Biochemist: How does the starting design sit on its target, the large ribosomal subunit protein uL23 from Candida albicans?

The target sequence: MAPTTKASAAKKAALKGVNGKKALKVRTSTTFRLPKTLKLTRSPKYQRKSVPHYNRLDAHKIIVAPIATETAMKKVEDGNTLVFQVDIKSNKHQIKSAVKELYDVDALYVNTLIRPNGTKKAYIRLTSDYDALDIANRIGYI

The starting antibody Fv: VH: QITLKESGPTLVKPTQTLTLTCTFSGFSDPLGPYQFSWIRQPPGKALEWLASITMFDIKLYNPSLKSRLTVTKDTSKNQVVLTMTNMDPVDTATYYCARDYMGIIEYWGQGTLVTVSS VL: DIQMTQSPSSLSTSVGDRVTITCRASQDIKKYLAWYQQKPGKAPKLLIYDASKLWSGVASRFSGSGSGTDFTFTISSLQPEDVATYFCQQTRIASPTFGQGTKLEIK

Predicted complex (target, then binder):
């Protein structure tokens, strides 16, 4: 029943020659990119955390108070920069997002430092589309 | 739905102290970047700003009335309180509380008419 | 101190007419101006902010324009429910100041 099957396969292989060979995969990039793999839904058999993560800092908690020292006022007037005390646990990205959420202004960059009393001070440079003095006047900063 | 409601006496005798309470509700975040203002309107006359308290608890007062005014805020009760001393018949007006954002008064209370007479 | 002056003090027009009210500031307030509507016995209601932006839920027949010191409020086609007093307010500084108001009536 199968004696011609092997002979047929051999004949088919001989006639194909090199035309039946699978092409080798050629790498044209030096950067590895992760292949697309099956992503399974998470199905834990028990709760991995007793308390779920929650966002401890919203914009109101991040921006604590204005700093109205003489040098800070010069930064507002001359440097297009708002100066606030911010939460000690906040980072520069959170501070940028907080001013956007609270005052609808875009920050160019934020510099932070820790004051000698242990509080965090943030210098928030606004983009040229905004005037820090106008913002300060409208929110009662000064 | 954010709402503000003024409460307090509607009739006050001359020299007495007026205390008005504004209760705000309808938004779960009482602190936001908002300030709260007290504004009055004598019958048939223009609006006059009295006092404000910022999100940072900085208190601002109309300079002509500053010696007579005190504003406080209690976020645990969602209340802003205005005290005005030594009331006079010229102080008869409708008193409004308001919530401001960046100088823009987005929400007004319904107002309370305070009459000062013997 | 920024003073706000409105003109006219009162206005009487017909339904469907175009209404124009002006507001002048004593100093440059850029675009930081708001317009309010106040019906008799009621609290003011915000209509326009930043000189020209419509507040949420406000009819499109209301509009505003201007910058610097001179501002204009317009109702494109007056409706019966628009009978009210209209106020401007500078929003440039935290100590608000208001125009004296313009009373709008129907003939």
């Amino acid at each position: 029943m199968a004696p011609t099957t092997k002979a047929s396969a051999a004949k088919k292989a001989a006639l194909k020659g090199v035309n039946g060979k699978k092409a080798l995969k050629v790498r044209t990039s030096t950067t590895f990119r992760l292949p697309k793999t099956l992503k399974l839904t998470r199905s834990p058999k028990y709760q991995r955390k007793s308390v779920p993560h929650y966002n401890r800092l919203d914009a109101h908690k991040i921006i604590v108070a204005p700093i109205a020292t003489e040098t800070a006022m010069k930064k507002v007037e001359d440097g297009n920069t708002l100066v606030f005390q911010v939460d000690i646990k906040s980072n520069k990205h959170q501070i940028k997002s907080a001013v956007k959420e609270l005052y609808d202004v875009d920050a160019l960059y934020v510099n932070t430092l820790i004051r000698p009393n242990g509080t965090k001070k943030a210098y928030i440079r606004l983009t040229s589309d905004y005037d820090a003095l106008d913002i300060a006047n409208r929110i009662g900063y000064i | 739905q954010i709402t503000l409601k003024e409460s307090g006496p509607t009739l006050v005798k001359p020299t007495q102290t007026l205390t008005l309470t504004c209760t705000f509700s309808g938004f779960s975040d009482p602190l936001g970047p908002y300030q709260f203002s007290w504004i009055r309107q004598p019958p048939g006359k223009a609006l006059e700003w009295l006092a404000s308290i910022t999100m940072f608890d900085i208190k601002l007062y109309n300079p002509s009335l500053k010696s007579r005014l005190t504003v406080t805020k209690d976020t645990s009760k969602n209340q802003v309180v205005l005290t005005m001393t030594n009331m006079d018949p010229v102080d008869t007006a409708t008193y409004y509380c308001a919530r401001d954002y960046m100088g823009i008064i987005e929400y007004w209370g319904q107002g309370t008419l305070v009459t000062v007479s013997s | 101190d920024i003073q706000m002056t409105q003109s006219p003090s009162s206005l009487s027009t017909s339904v469907g007419d175009r209404v124009t009210i002006t507001c002048r500031a004593s100093q440059d307030i850029k675009k930081y101006l708001a317009w309010y509507q106040q019906k008799p016995g009621k609290a003011p209601k915000l209509l326009i902010y930043d000189a020209s932006k419509l507040w949420s839920g406000v009819a499109s027949r209301f509009s505003g324009s201007g910058s610097g010191t001179d501002f204009t409020f317009t109702i494109s086609s007056l409706q019966p429910e628009d009978v009210a007093t209209y106020f401007c307010q500078q929003t440039r500084i935290a100590s608000p100041t208001f125009g004296q108001g313009t009373k709008l009536e129907i003939k």

Structural biologist: All the structures and binding changes here are computed predictions, not laboratory measurements. Numbering runs sequentially along each chain. Heavy-chain F56 covers a hydrophobic patch of target I63, V64, A65, P66 and F84, while heavy-chain M102 nestles among target Y103, I135, R138 and I139. The light chain meets charges: its D50 pairs with target R138, its K30 with target D131 and D134, and its R92 with target D134.

Biochemist: What does heavy-chain T54N do in CDR-H2?

Structural biologist: Predicted affinity rises. Threonine only grazes target I139, whereas asparagine, whose amide reaches farther, hydrogen-bonds to that residue's backbone. This variant becomes the template, the design on which further swaps are made.

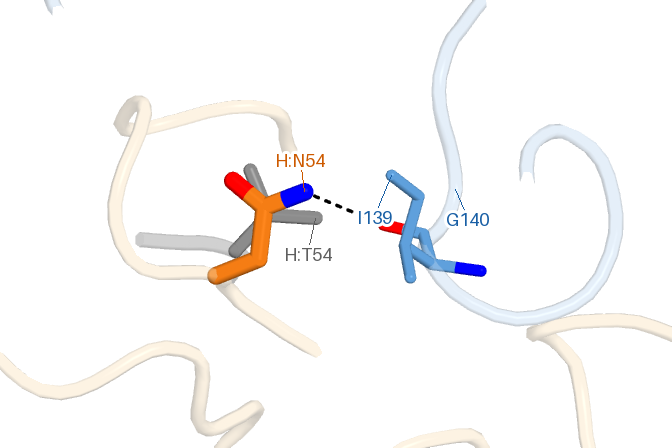
Heavy-chain T54N beside target I139 and G140, with the old side chain gray, the new one orange and target residues blue. Here and below, any dashes link polar atoms that lie close in one sampled model; the text follows the consensus of the predictions, so the two can differ.

Biochemist: And heavy-chain M55E, next door?

Structural biologist: It is predicted to be slightly helpful, and joins the template. Methionine merely brushes target H60, I63 and Y103. Glutamate hydrogen-bonds to Y103, so a polar partner probably suits that tyrosine's hydroxyl.

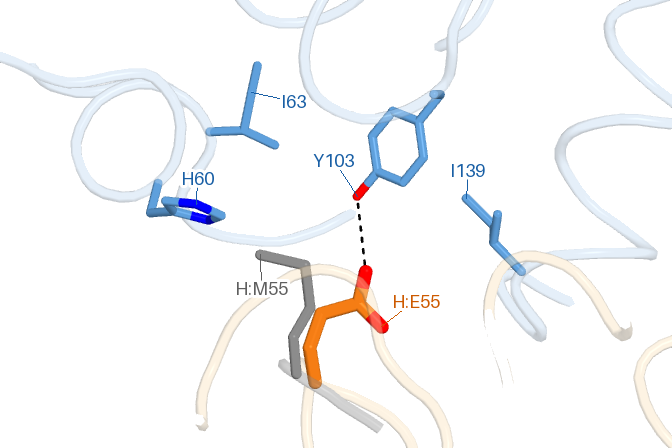
Heavy-chain M55E with target H60, I63, Y103 and I139.

Biochemist: What about heavy-chain P33V in CDR-H1?

Structural biologist: This variant is predicted to bind more weakly, so proline stays. Both residues rest against target L102 and Y103, but with valine, heavy-chain E55 loses its bond to Y103 and heavy-chain Y101 its packing on L102. Proline's rigidity may help position the surrounding contacts.

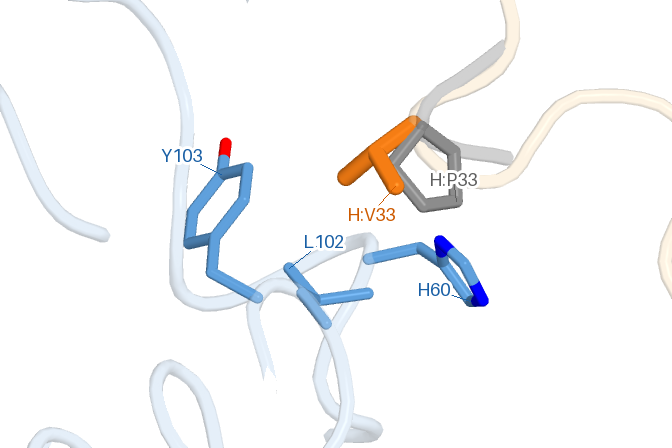
Heavy-chain P33V with target H60, L102 and Y103.

Biochemist: Suppose we combine heavy-chain D29Y + light-chain K30Y + T91E?

Structural biologist: Predicted affinity is about level, and the template is unchanged. The tyrosines give up a hydrogen bond to target H60 and salt bridges to target D131 and D134. The CDR-L3 glutamate keeps threonine's backbone bond to target R138 and adds a salt bridge. Gains and losses may cancel.

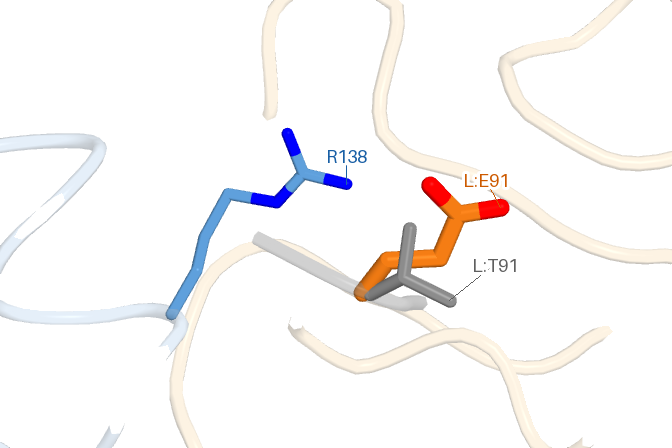
Light-chain T91E with target R138.

Biochemist: How does heavy-chain M102Y fare in CDR-H3?

Structural biologist: It is predicted to destabilize the complex greatly, so methionine stays. Tyrosine keeps the same partners and even bonds to the backbone of target Y103. However, heavy-chain N54 loses its bond to target I139, and heavy-chain F56 loses target I63 and F84. The rigid ring probably fits only by shifting the binder.

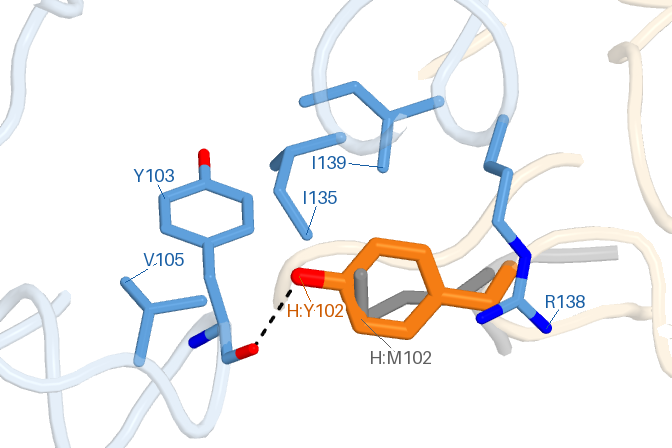
Heavy-chain M102Y among target Y103, V105, I135, R138 and I139.

Biochemist: What happens with light-chain D50W + T91E + A94V?

Structural biologist: Predicted affinity falls, and none is kept. Target R138 loses its salt bridge with light-chain position 50 and its backbone bond with position 91. Valine lies against target R138 and G140 but forfeits alanine's backbone bond to N137. A looser hold on the arginine is a plausible cause, though no swap is isolated.

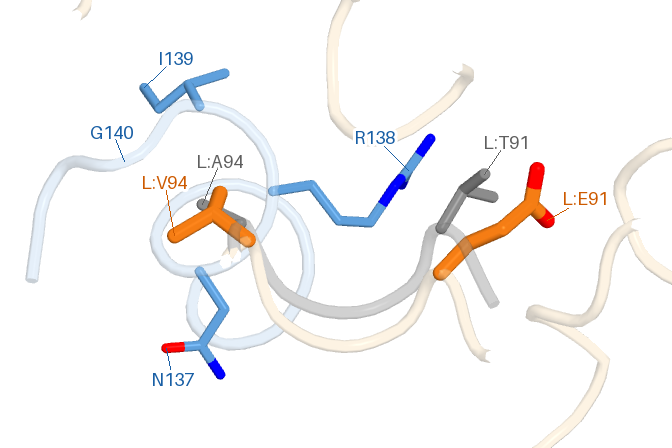
Light-chain A94V + T91E with target N137, R138, I139 and G140.

Biochemist: And light-chain Y32W in CDR-L1?

Structural biologist: It is predicted to be harmless but no help, so tyrosine remains. Tyrosine touches target D134 and R138, and tryptophan only R138. Either aromatic ring seems adequate beside the arginine.

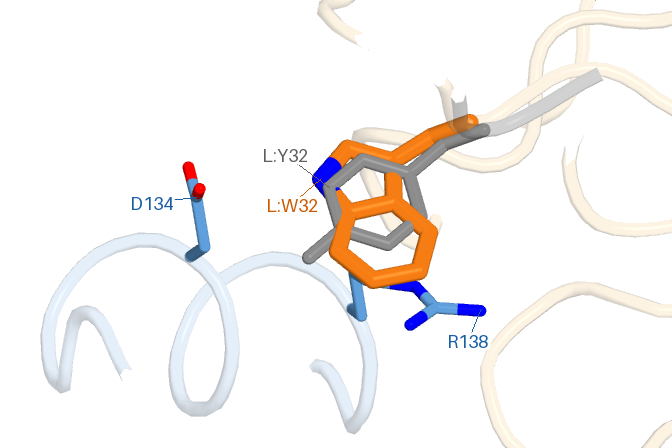
Light-chain Y32W with target D134 and R138.

Biochemist: What of heavy-chain D29I + light-chain I93Y + A94S?

Structural biologist: Predicted binding hardly moves, and the template stands. Isoleucine drops the contact with target H60, tyrosine loosens the packing on target N137, and serine trades a bond to N137 for one to the backbone of target I142. New contacts elsewhere, including heavy-chain Q35 with the backbone of target R138, may compensate.

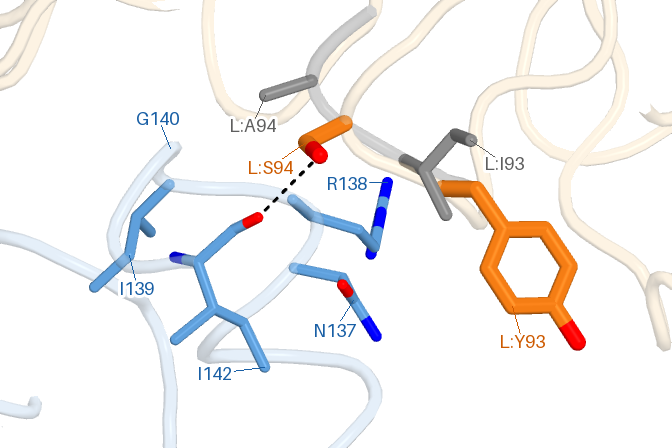
Light-chain A94S + I93Y with target N137, R138, I139, G140 and I142.

Biochemist: What does light-chain T91D do alone?

Structural biologist: Predicted affinity stays about the same, so threonine is retained. Aspartate preserves the backbone bond to target R138 and adds a salt bridge. Meanwhile, heavy-chain M102 slips off R138 and heavy-chain F56 off target I63 and F84, perhaps offsetting the new charge pair.

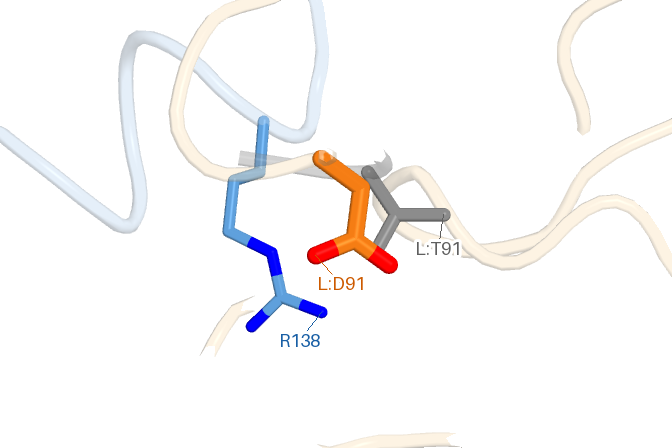
Light-chain T91D with target R138.

Biochemist: How about heavy-chain Y101W + light-chain K30R + W55Q?

Structural biologist: This variant is predicted to bind slightly more tightly and becomes the template. In CDR-H3, tryptophan keeps the bond to the backbone of target L102 while its larger ring shifts the packing to Y103 and D104. Arginine retains lysine's salt bridges to target D131 and D134, and light-chain position 55 has no lasting contact either way. The new packing may help, but the credit belongs to the set.

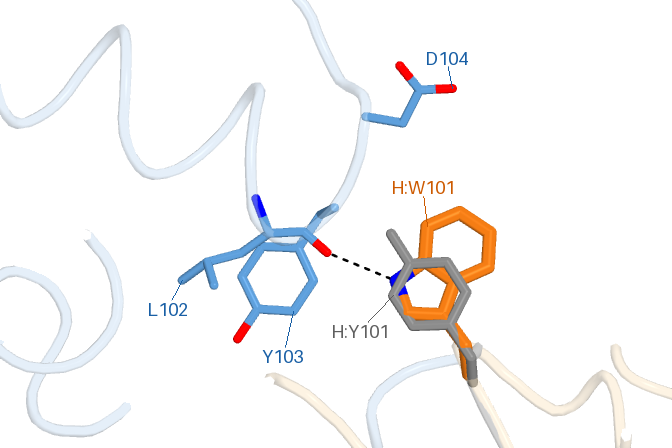
Heavy-chain Y101W with target L102, Y103 and D104.

Biochemist: And heavy-chain P30H + light-chain Y32D + A94Q?

Structural biologist: Predicted affinity falls sharply, and all three are discarded. Histidine only skims target H60, while glutamine bonds to the backbone of target N137 and R138. Aspartate replaces tyrosine's packing and its bond to target D134 with a salt bridge to R138, but light-chain D50 loses its own bridge there, and light-chain R30 loses target D131. The two binder aspartates may compete for one arginine.

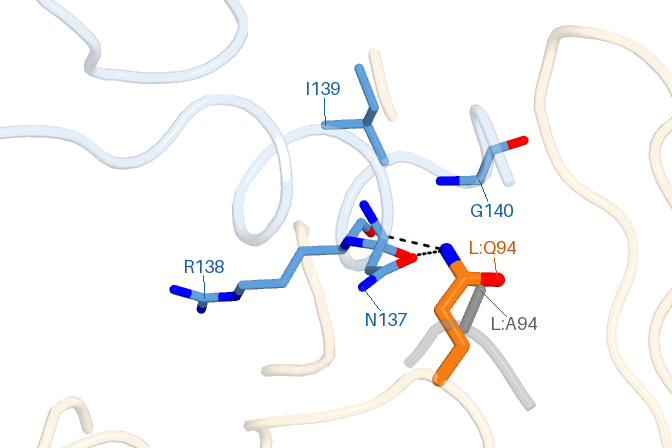
Light-chain A94Q with target N137, R138, I139 and G140.

Biochemist: What comes of heavy-chain D29I + D100A + G103L?

Structural biologist: Together they are predicted to stabilize the complex slightly, and they enter the template. The first two positions make no stable target contact before or after. Leucine, in CDR-H3, leans on target R138, which glycine scarcely reaches. Heavy-chain Q35 gains bonds to the backbone of target R138 and I139, and heavy-chain N54 to that of G140, although light-chain A94 releases target N137. The set may seat this stretch more snugly.

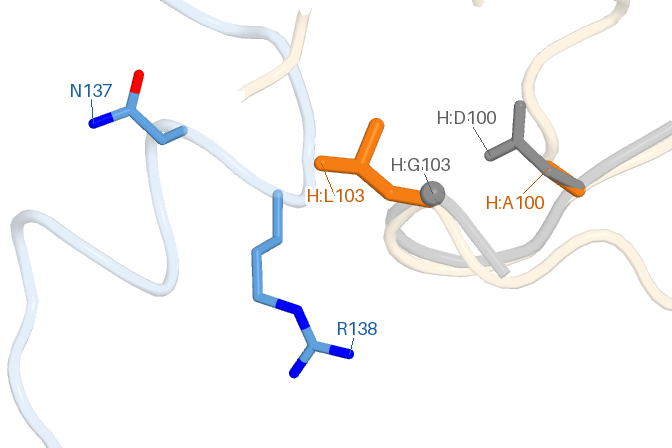
Heavy-chain G103L + D100A with target N137 and R138.

Biochemist: What if that leucine changes, as in heavy-chain L103Q?

Structural biologist: The predicted effect is neutral, so leucine stays. Glutamine still lies against target R138 and also bonds to its backbone. Light-chain contacts with target N137 return, but the newly gained bonds from heavy-chain Q35 and N54 disappear, apparently an even trade.

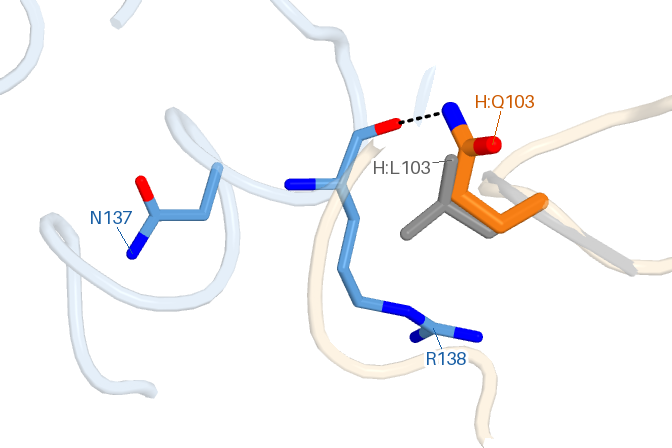
Heavy-chain L103Q with target N137 and R138.

Biochemist: How does heavy-chain Q35W + I58W + light-chain D50W do?

Structural biologist: It is predicted to be very harmful and is dropped. Both heavy-chain tryptophans reach target G140, but the light-chain one exchanges the salt bridge to target R138 for packing on D104. Heavy-chain N54 and E55 also lose their hydrogen bonds to the target. So much added bulk probably displaces the polar contacts.

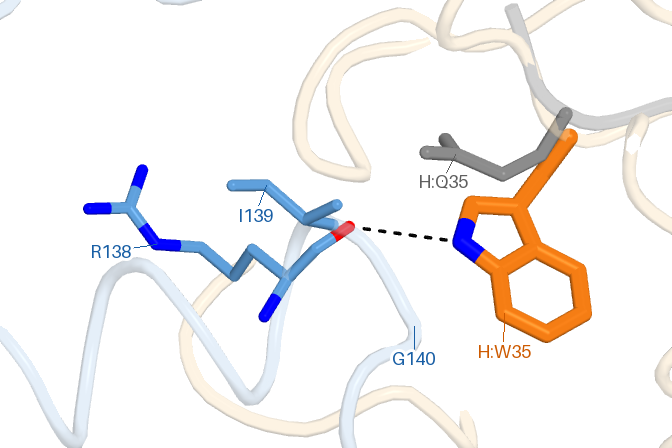
Heavy-chain Q35W with target R138, I139 and G140.

Biochemist: And heavy-chain F56W?

Structural biologist: Predicted affinity is essentially unchanged, and phenylalanine remains. Tryptophan still covers target A65, P66 and F84, trades I63 for I139, and bonds to the backbone of V64. Heavy-chain Q35 and N54 lose their bonds to target I139. The patch appears to accept either large aromatic.

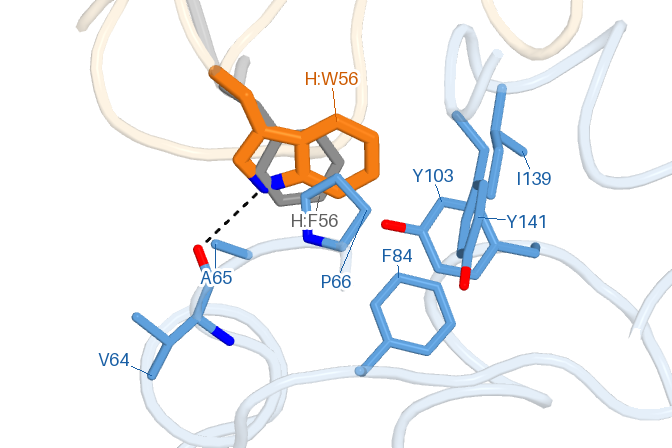
Heavy-chain F56W with target V64, A65, P66, F84 and I139.

Biochemist: What about heavy-chain F56V + L103Q + light-chain R30H?

Structural biologist: That variant is predicted to bind far more weakly, so the template holds. Valine hardly reaches the hydrophobic patch, and histidine offers a hydrogen bond to target D134 in place of arginine's salt bridges. Heavy-chain Q35 and N54 lose bonds to the target backbone too. Glutamine meets target R138 as it does alone, where it is neutral, so suspicion falls on the other swaps or the combination.

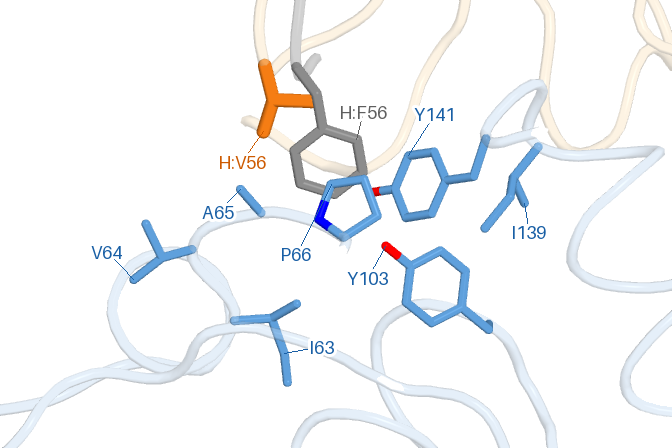
Heavy-chain F56V with target I63, V64, A65, P66 and Y141.

Biochemist: What does heavy-chain Q35S do in CDR-H1?

Structural biologist: It is predicted to be harmless, without a gain, and glutamine stays. The shorter serine loses the bonds to the backbone of target R138 and I139. Heavy-chain G32 and light-chain A94 gain bonds to target H60 and N137, respectively, so glutamine's contribution seems replaceable.

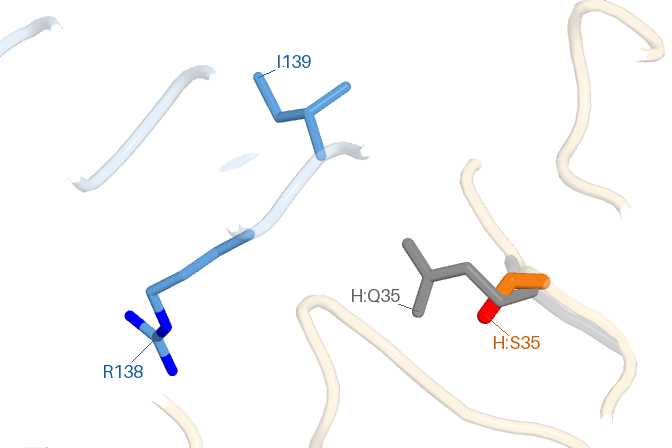
Heavy-chain Q35S with target R138 and I139.

Biochemist: Which design comes out best overall?

Structural biologist: The one carrying heavy-chain D29I + T54N + M55E + D100A + Y101W + G103L and light-chain K30R + W55Q. It is predicted to bind far more tightly than the start, and its interface is modelled with confidence.

Its sequence: VH: QITLKESGPTLVKPTQTLTLTCTFSGFSIPLGPYQFSWIRQPPGKALEWLASINEFDIKLYNPSLKSRLTVTKDTSKNQVVLTMTNMDPVDTATYYCARAWMLIIEYWGQGTLVTVSS VL: DIQMTQSPSSLSTSVGDRVTITCRASQDIRKYLAWYQQKPGKAPKLLIYDASKLQSGVASRFSGSGSGTDFTFTISSLQPEDVATYFCQQTRIASPTFGQGTKLEIK

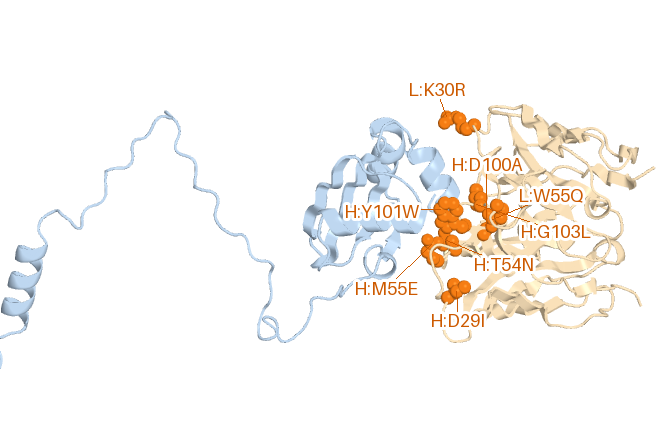
The whole final complex, with the target pale blue, the binder pale orange and side chains that differ from the start as orange spheres.

Biochemist: So what does this target want from a binder?

Structural biologist: The predictions favor a large aromatic at heavy-chain 56 over the target's patch around P66 and F84, and a flexible methionine at heavy-chain 102 between target Y103 and I139. Around these, single swaps support heavy-chain N54 for the backbone of target I139, heavy-chain E55 for target Y103, and proline at heavy-chain 33.

With less certainty, since the evidence comes mostly from combinations, they favor surrounding target R138 with an acid at light-chain 50, an aromatic at light-chain 32, and leucine or glutamine at heavy-chain 103. The same goes for tryptophan at heavy-chain 101 and a positive charge at light-chain 30, facing target D131 and D134.

They argue against tyrosine at heavy-chain 102, and against combinations that shrink heavy-chain F56 or break the salt bridge from light-chain D50. An extra hydrogen bond or charge pair is no guarantee of a predicted gain when it costs packing elsewhere.